Substitutions in an antibody Fv against an MmcQ/YjbR family DNA-binding protein

The target is an MmcQ/YjbR family DNA-binding protein from Pseudomonadota: MARPRPAPDFEPQRALAAALPGATEDIKWGADLVYSVGGKMFCVFLLEAGRAATCSFKVDDERFLELTGVPGVIPAPYLARAKWVQVGRVHGLAGADLDALVRSSHALVASRLTKKLQRDIGISTGETTRPCRPAAEPGPHGERTVKA

The starting design is an antibody Fv, with VH and VL each numbered sequentially from its first residue: VH: DVQLQESGPSLVKPSQTLSLTCSVTGDSITNQFWSWIRKFPGNRLEYMGFVYDKGNAYYNPSLKSRISITRDTSKNQYYLDLNSVTTEDTATYYCANLKLNYWGQGTLVTVSA VL: DIVLTQSPATLSVTPGNSVSLSCRASQSIFPLLHWYQQKSHESPRLLIKYTNQLESGIPSRFSGSGSGTDFTLSINSVETEDFGMYFCQQSFDLLPTFGGGTKLEIK

None of the antibodies described here has been made or tested; their structures and their effects on binding are all computed predictions.

1. The first round combines three substitutions in the starting design: VH Tyr58 to Asn in CDR-H2, and VL Ser91 to Thr and VL Leu94 to Gly in CDR-L3. Together they are expected to weaken binding, and the starting design remains the incumbent. In that design VH Tyr58 and VL Leu94 both lie against target Val146. Asn58 makes only slight contact with target His141, and Gly94 keeps its backbone hydrogen bond with target Tyr78 but has no side chain to cover Val146. Thr91 preserves the contacts of Ser91 with Tyr78. The modelled pose shifts, and VL Pro96 gains contact with Tyr78. The loss of nonpolar cover over Val146 probably contributes, but the round cannot separate the three substitutions.

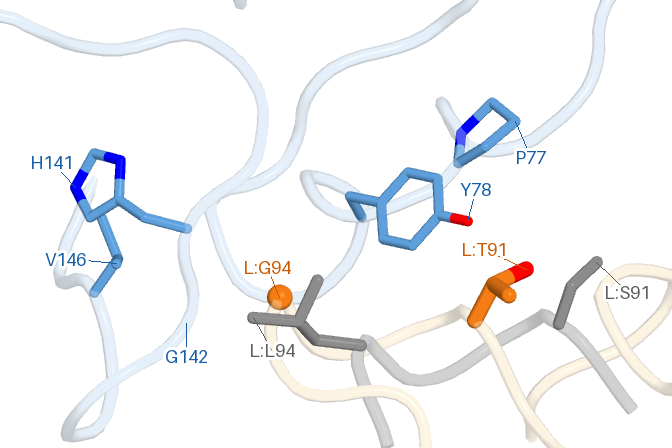
Close-up of VL Ser91 to Thr and VL Leu94 to Gly, with the old side chains in gray, the new ones in orange and target residues Pro77, Tyr78, His141, Gly142 and Val146 in blue. In every panel, a dashed line is a polar contact in that particular model; a bond that most other predictions lack is treated as absent in the text.

2. The second round makes one substitution in CDR-L2, VL Thr51 to Ile. Applied to this binder, it is predicted to yield a binder of the target about equivalent to the incumbent, which is retained. Neither Thr51 nor Ile51 holds a lasting contact with the target, although the modelled pose moves somewhat. The simplest inference is that a side chain so far from the target has little direct influence on binding, whether it is polar or nonpolar.

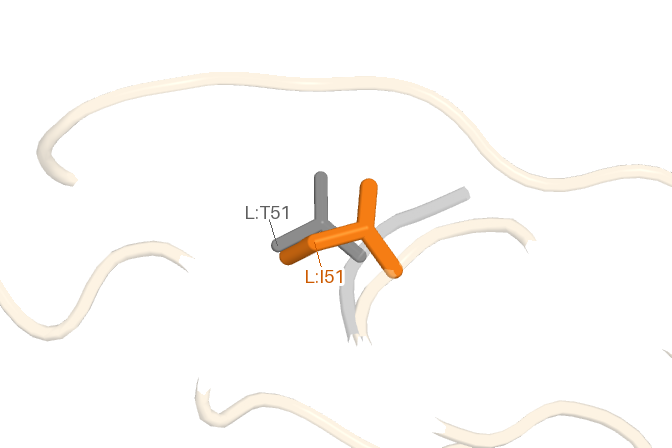
Close-up of VL Thr51 to Ile, where no target residue is close enough to be drawn.

3. This round substitutes VL Pro31 to Asp in CDR-L1. The predicted outcome of Pro31 to Asp is a strongly destabilized complex with the target, and the incumbent stands. Pro31 rests against target Ile74, a nonpolar residue in a strand. With Asp31 the model does not settle on a reliable arrangement, so the new contacts cannot be read. A likely reason is that the charged Asp is poorly suited to a nonpolar surface that offers it no partner.

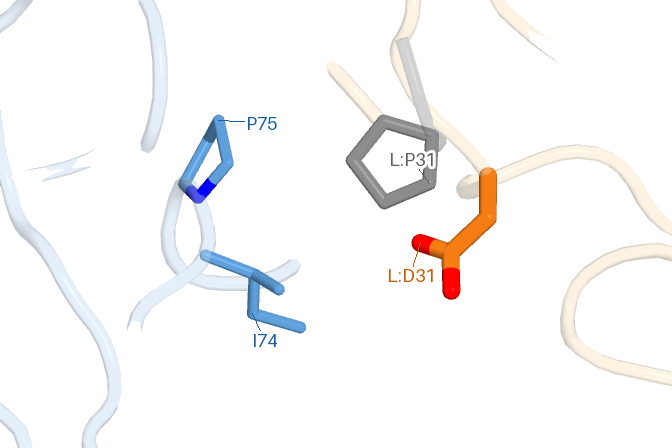
Close-up of VL Pro31 to Asp, with target residues Ile74 and Pro75 drawn.

4. Here VH Phe33 in CDR-H1 is substituted to Val. Under Phe33 to Val, predicted affinity for the target goes up, and the variant becomes the incumbent. Phe33 lies against target Trp29 and Ala148; Val33 keeps Trp29 and gives up Ala148. The pose shifts, and there are losses nearby: the backbone hydrogen bond between VH Asn31 and target Gly30, and the salt bridge between VH Asp53 and target Lys28. In exchange, the side chain of Asp53 hydrogen-bonds to the backbone of Trp29. The smaller Val may let VH settle more favorably around Trp29, though the contacts alone, with more lost than gained, would not have foretold the improvement.

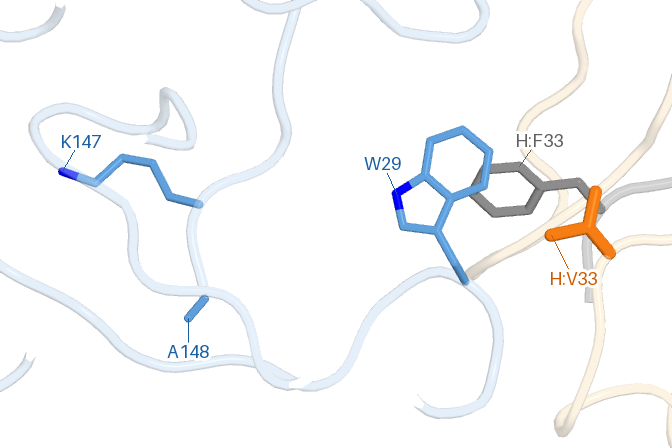
Close-up of VH Phe33 to Val, with target residues Trp29, Lys147 and Ala148 drawn.

5. With Val33 in place, the next substitution is VH Phe50 to Val in CDR-H2. This variant has a predicted affinity decreased relative to the incumbent, and it is not carried forward. In the incumbent's shifted pose Phe50 no longer has a steady contact with the target, while Val50 lightly touches target Pro140. The contacts therefore do not explain the loss. Phe50 may matter indirectly, its larger aromatic side chain supporting neighboring parts of the binder.

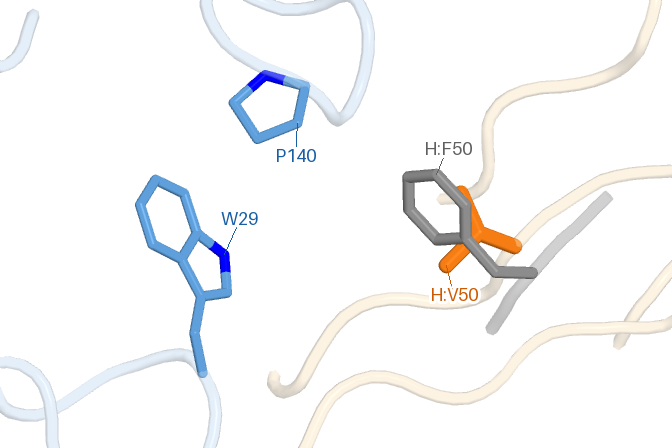
Close-up of VH Phe50 to Val, with target residues Trp29 and Pro140 drawn.

6. The substitution in this round is VL Leu94 to Tyr in CDR-L3. It is expected to weaken binding by a large margin, so Leu94 stays. In the incumbent, Leu94 forms a backbone hydrogen bond with target Tyr78. Tyr94 loses that bond and lies against target His141 instead, as the pose shifts. The larger aromatic side chain probably cannot be accommodated without disturbing the backbone pairing, and its new contact does not make up for the loss.

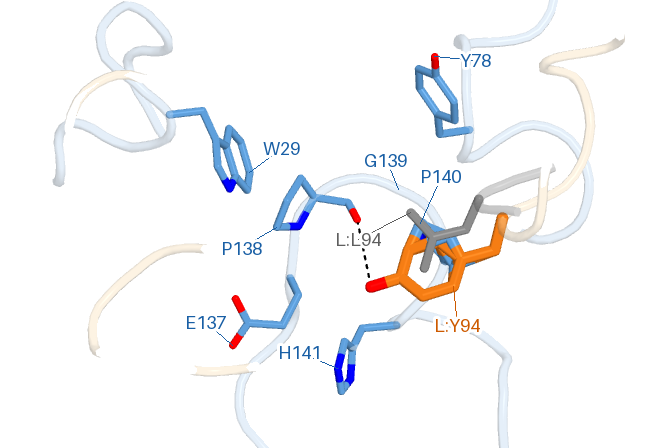
Close-up of VL Leu94 to Tyr, with target residues Trp29, Tyr78, Glu137, Pro138, Gly139, Pro140 and His141 drawn.

7. Next, VL Phe92 in CDR-L3 is substituted to Thr. Applied to this binder, Phe92 to Thr is predicted to yield a much looser binder of the target, and the incumbent is unchanged. Phe92 covers target Ala80 and Arg81 and has a backbone hydrogen bond with Ala80. Thr92 retains the hydrogen bond but not the side-chain contacts. VL Leu94 also loses its backbone hydrogen bond with target Tyr78. New contacts appear elsewhere, with the side chain of VH Asp53 hydrogen-bonding to the backbone of target Gly30 and VL Pro31 touching target Pro75, yet they do not compensate. The small, polar Thr probably cannot replace the broad nonpolar surface of Phe.

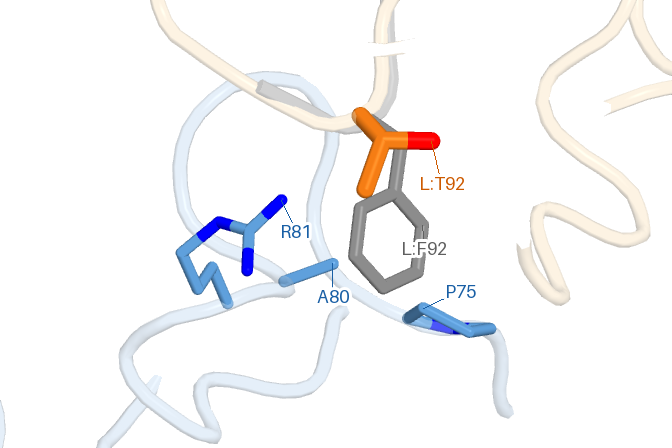
Close-up of VL Phe92 to Thr, with target residues Pro75, Ala80 and Arg81 drawn.

8. This round substitutes VL Ser91 to Asn in CDR-L3. The predicted outcome of Ser91 to Asn is a more stable complex with the target, and the variant becomes the incumbent. Both Ser91 and Asn91 form a backbone hydrogen bond with target Tyr78 and rest against that residue, so the listed contacts do not account for the gain. Asn has a larger polar side chain than Ser and may fill the space beside Tyr78 better, but this is only a tentative reading.

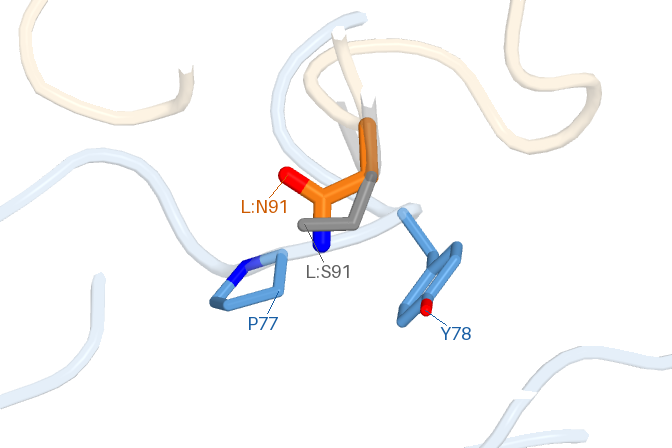
Close-up of VL Ser91 to Asn, with target residues Pro77 and Tyr78 drawn.

9. With Asn91 in place, VL Pro31 in CDR-L1 is substituted to Ile. Under Pro31 to Ile, predicted affinity for the target goes down, and Pro31 is kept. In the incumbent Pro31 touches target Ile74 and Pro75; Ile31 holds on to Ile74 only. The pose shifts, and VL Phe92 also loses contact with Pro75. VL Gln27 gains a hydrogen bond with target Arg81, and VL Phe30 reaches target Phe64 and Leu65, without rescuing the variant. Ile is as nonpolar as this surface would seem to ask, so the compact shape of proline probably matters too.

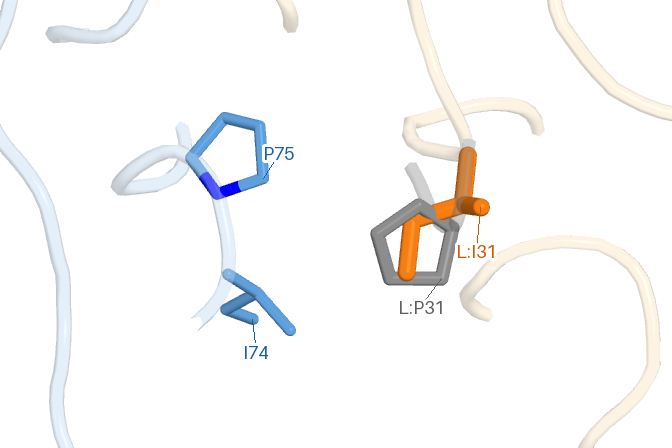
Close-up of VL Pro31 to Ile, with target residues Ile74 and Pro75 drawn.

10. The substitution here is VH Leu98 to Trp in CDR-H3. This variant has a predicted affinity greatly decreased relative to the incumbent, which remains in place. Leu98 lies against target Tyr78 and Pro140, and its backbone hydrogen-bonds to Tyr78. For Trp98 the model gives no dependable placement, so its contacts remain unknown. The much larger side chain is probably too bulky for the space that Leu98 occupies.

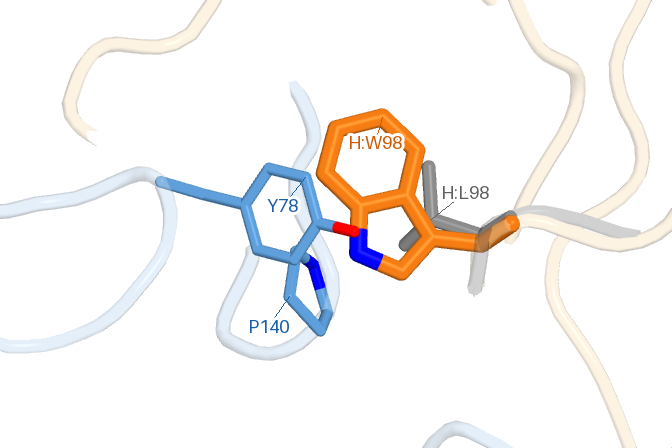
Close-up of VH Leu98 to Trp, with the variant laid onto the earlier design's pose and target residues Tyr78 and Pro140 drawn.

11. This round substitutes VL Pro96 to Val in CDR-L3. It is expected to leave binding about as it is, and the incumbent is retained. Pro96 only grazes target Tyr78, whereas Val96 makes fuller contact with it. Both side chains are small and nonpolar, which may be why the exchange matters little; the added contact brings no predicted benefit.

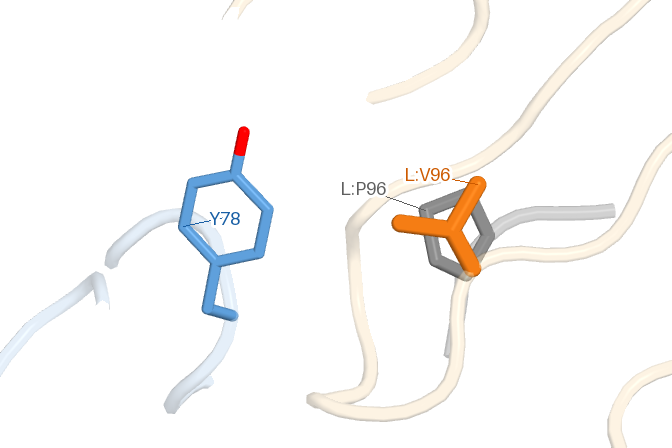
Close-up of VL Pro96 to Val, with target residue Tyr78 drawn.

12. In CDR-L2, VL Tyr50 is substituted to Trp. Applied to this binder, Tyr50 to Trp is predicted to yield a looser binder of the target, and Tyr50 stays. Tyr50 lies against target Pro77, but Trp50 has only marginal contact with it. VH Tyr52 gains contact with target Glu143, which does not offset the change. Both residues are aromatic, so the larger size of Trp is the likelier source of the poorer fit.

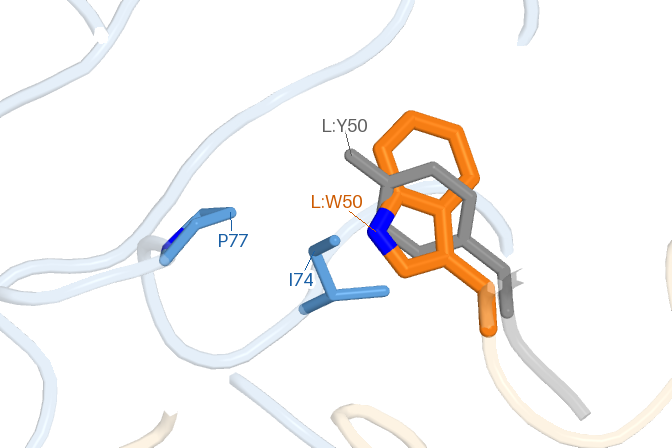
Close-up of VL Tyr50 to Trp, with target residues Ile74 and Pro77 drawn.

13. The next substitution returns to CDR-L3, taking VL Asn91 to Asp. Its predicted outcome is a destabilized complex with the target, and Asn91 is kept. Asp91 shows the same backbone hydrogen bond with target Tyr78 and the same side-chain contact as Asn91, so the contacts do not explain the loss. The two side chains are similar in size but Asp is negatively charged, which suggests that a charge is unwelcome here.

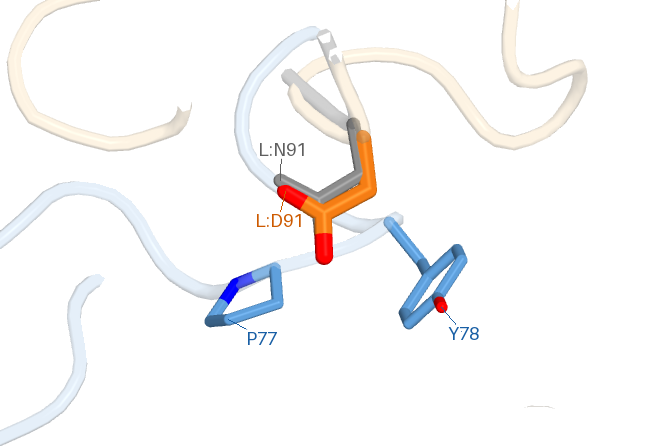
Close-up of VL Asn91 to Asp, with target residues Pro77 and Tyr78 drawn.

14. This round combines VH Val33 to Pro in CDR-H1, VH Tyr52 to Pro in CDR-H2 and VL Pro96 to Leu in CDR-L3. Under the three substitutions together, predicted affinity for the target goes up, and the combination becomes the incumbent. Val33 and Tyr52 both touch target Trp29, and the prolines that replace them do the same. Leu96 makes fuller contact with target Tyr78 than Pro96 does. Elsewhere, VH Lys54 forms a salt bridge with target Asp26 and VL Leu94 gains contact with Tyr78, while VH Leu98 loses its backbone hydrogen bond to Tyr78. Compact nonpolar prolines plausibly suit the aromatic face of Trp29, but the gain belongs to the combination and cannot be assigned to any one member.

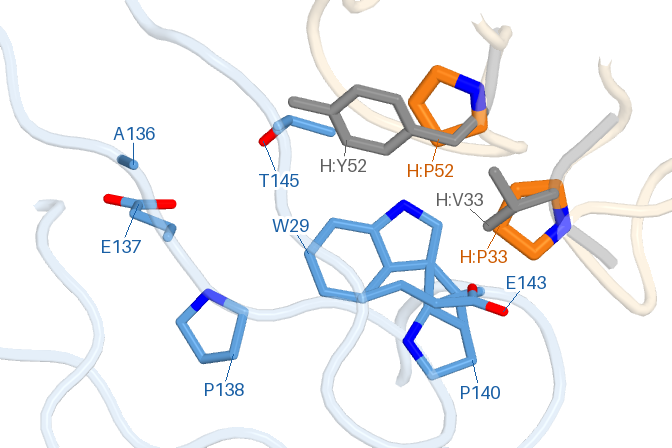
Close-up of VH Tyr52 to Pro and VH Val33 to Pro, with target residues Trp29, Ala136, Glu137, Pro138, Pro140, Glu143 and Thr145 drawn.

15. On this new background, VH Leu98 in CDR-H3 is substituted to Phe. The variant has a predicted affinity roughly matched to the incumbent, which is retained. Leu98 and Phe98 both lie against target Tyr78. Each offers a nonpolar surface to the tyrosine, which probably explains why the exchange is tolerated.

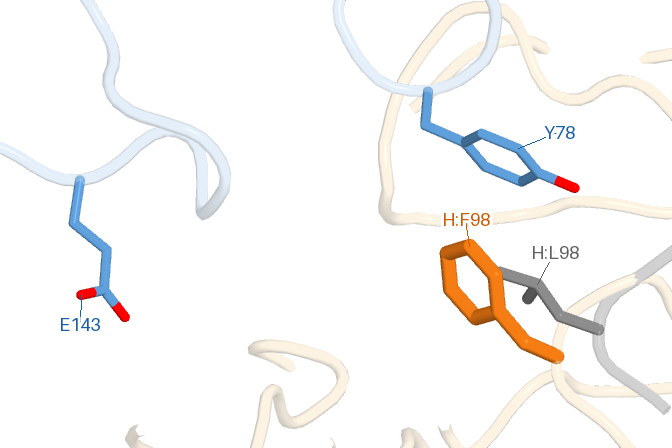
Close-up of VH Leu98 to Phe, with target residues Tyr78 and Glu143 drawn.

16. This round tests VL Pro31 to Asp in CDR-L1 on the current incumbent. It is expected to weaken binding severely, and Pro31 stays. Pro31 touches target Ile74; Asp31 has no lasting contact with the target. The pose shifts, and VL Leu32 loses target Pro75, while VL Phe30 moves against target Phe64, Leu65 and Pro75. As in round 3, the likely problem is a charged side chain set before a nonpolar surface.

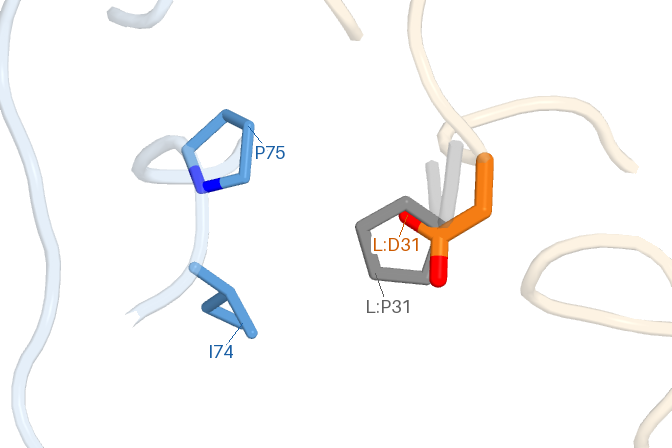
Close-up of VL Pro31 to Asp on the later incumbent, with target residues Ile74 and Pro75 drawn.

The best design overall is the combination from round 14, which differs from the starting design by VH Phe33 to Pro, VH Tyr52 to Pro, VL Ser91 to Asn and VL Pro96 to Leu, and is predicted to bind far more tightly than the start: VH: DVQLQESGPSLVKPSQTLSLTCSVTGDSITNQPWSWIRKFPGNRLEYMGFVPDKGNAYYNPSLKSRISITRDTSKNQYYLDLNSVTTEDTATYYCANLKLNYWGQGTLVTVSA VL: DIVLTQSPATLSVTPGNSVSLSCRASQSIFPLLHWYQQKSHESPRLLIKYTNQLESGIPSRFSGSGSGTDFTLSINSVETEDFGMYFCQQNFDLLLTFGGGTKLEIK

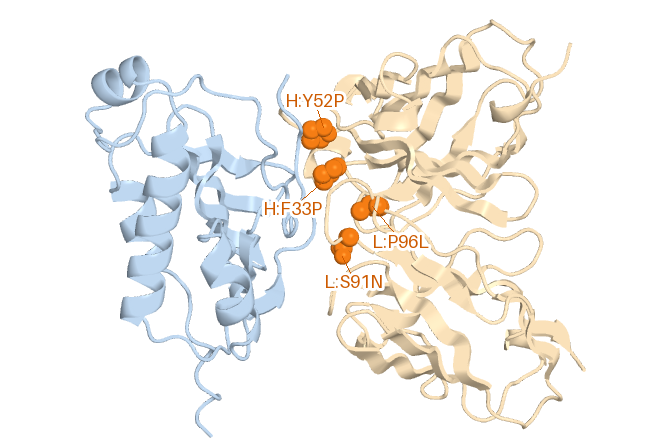
The whole final complex, with the target in pale blue, the binder in pale orange and the side chains that differ from the start as orange spheres.

What this target wants from a binder, as far as the predictions show, is a compact, largely nonpolar surface with a few well-placed polar contacts. In VL, position 31 favors proline against Ile74: Asp is strongly disfavored on both backgrounds tried, and Ile is also worse. Position 92 calls for the broad aromatic surface of Phe beside Ala80 and Arg81, and position 50 favors Tyr over the larger Trp against Pro77. At position 94, Leu pairs with Tyr78 through its backbone, and Tyr is to be avoided; Gly appears only in a losing combination. At position 91 the predictions favor Asn over Ser and over the charged Asp, for reasons the contacts do not reveal.

In VH, position 98 accepts Leu or Phe against Tyr78 but not Trp. Around Trp29, Val is favored over Phe at position 33, and prolines at 33 and 52 belong to a favorable combination, though their separate contributions are unknown. The same doubt applies to Leu at VL position 96, where Val in place of Pro changes little. Phe is favored over Val at VH position 50, perhaps for indirect reasons. Charged side chains appear useful where they have a partner: in the final model VH Lys54 pairs with Asp26 and VL Asp93 with Arg81, although neither position was varied. What the predictions advise against is charge facing the nonpolar strand at Ile74, and added bulk where the fit is already close.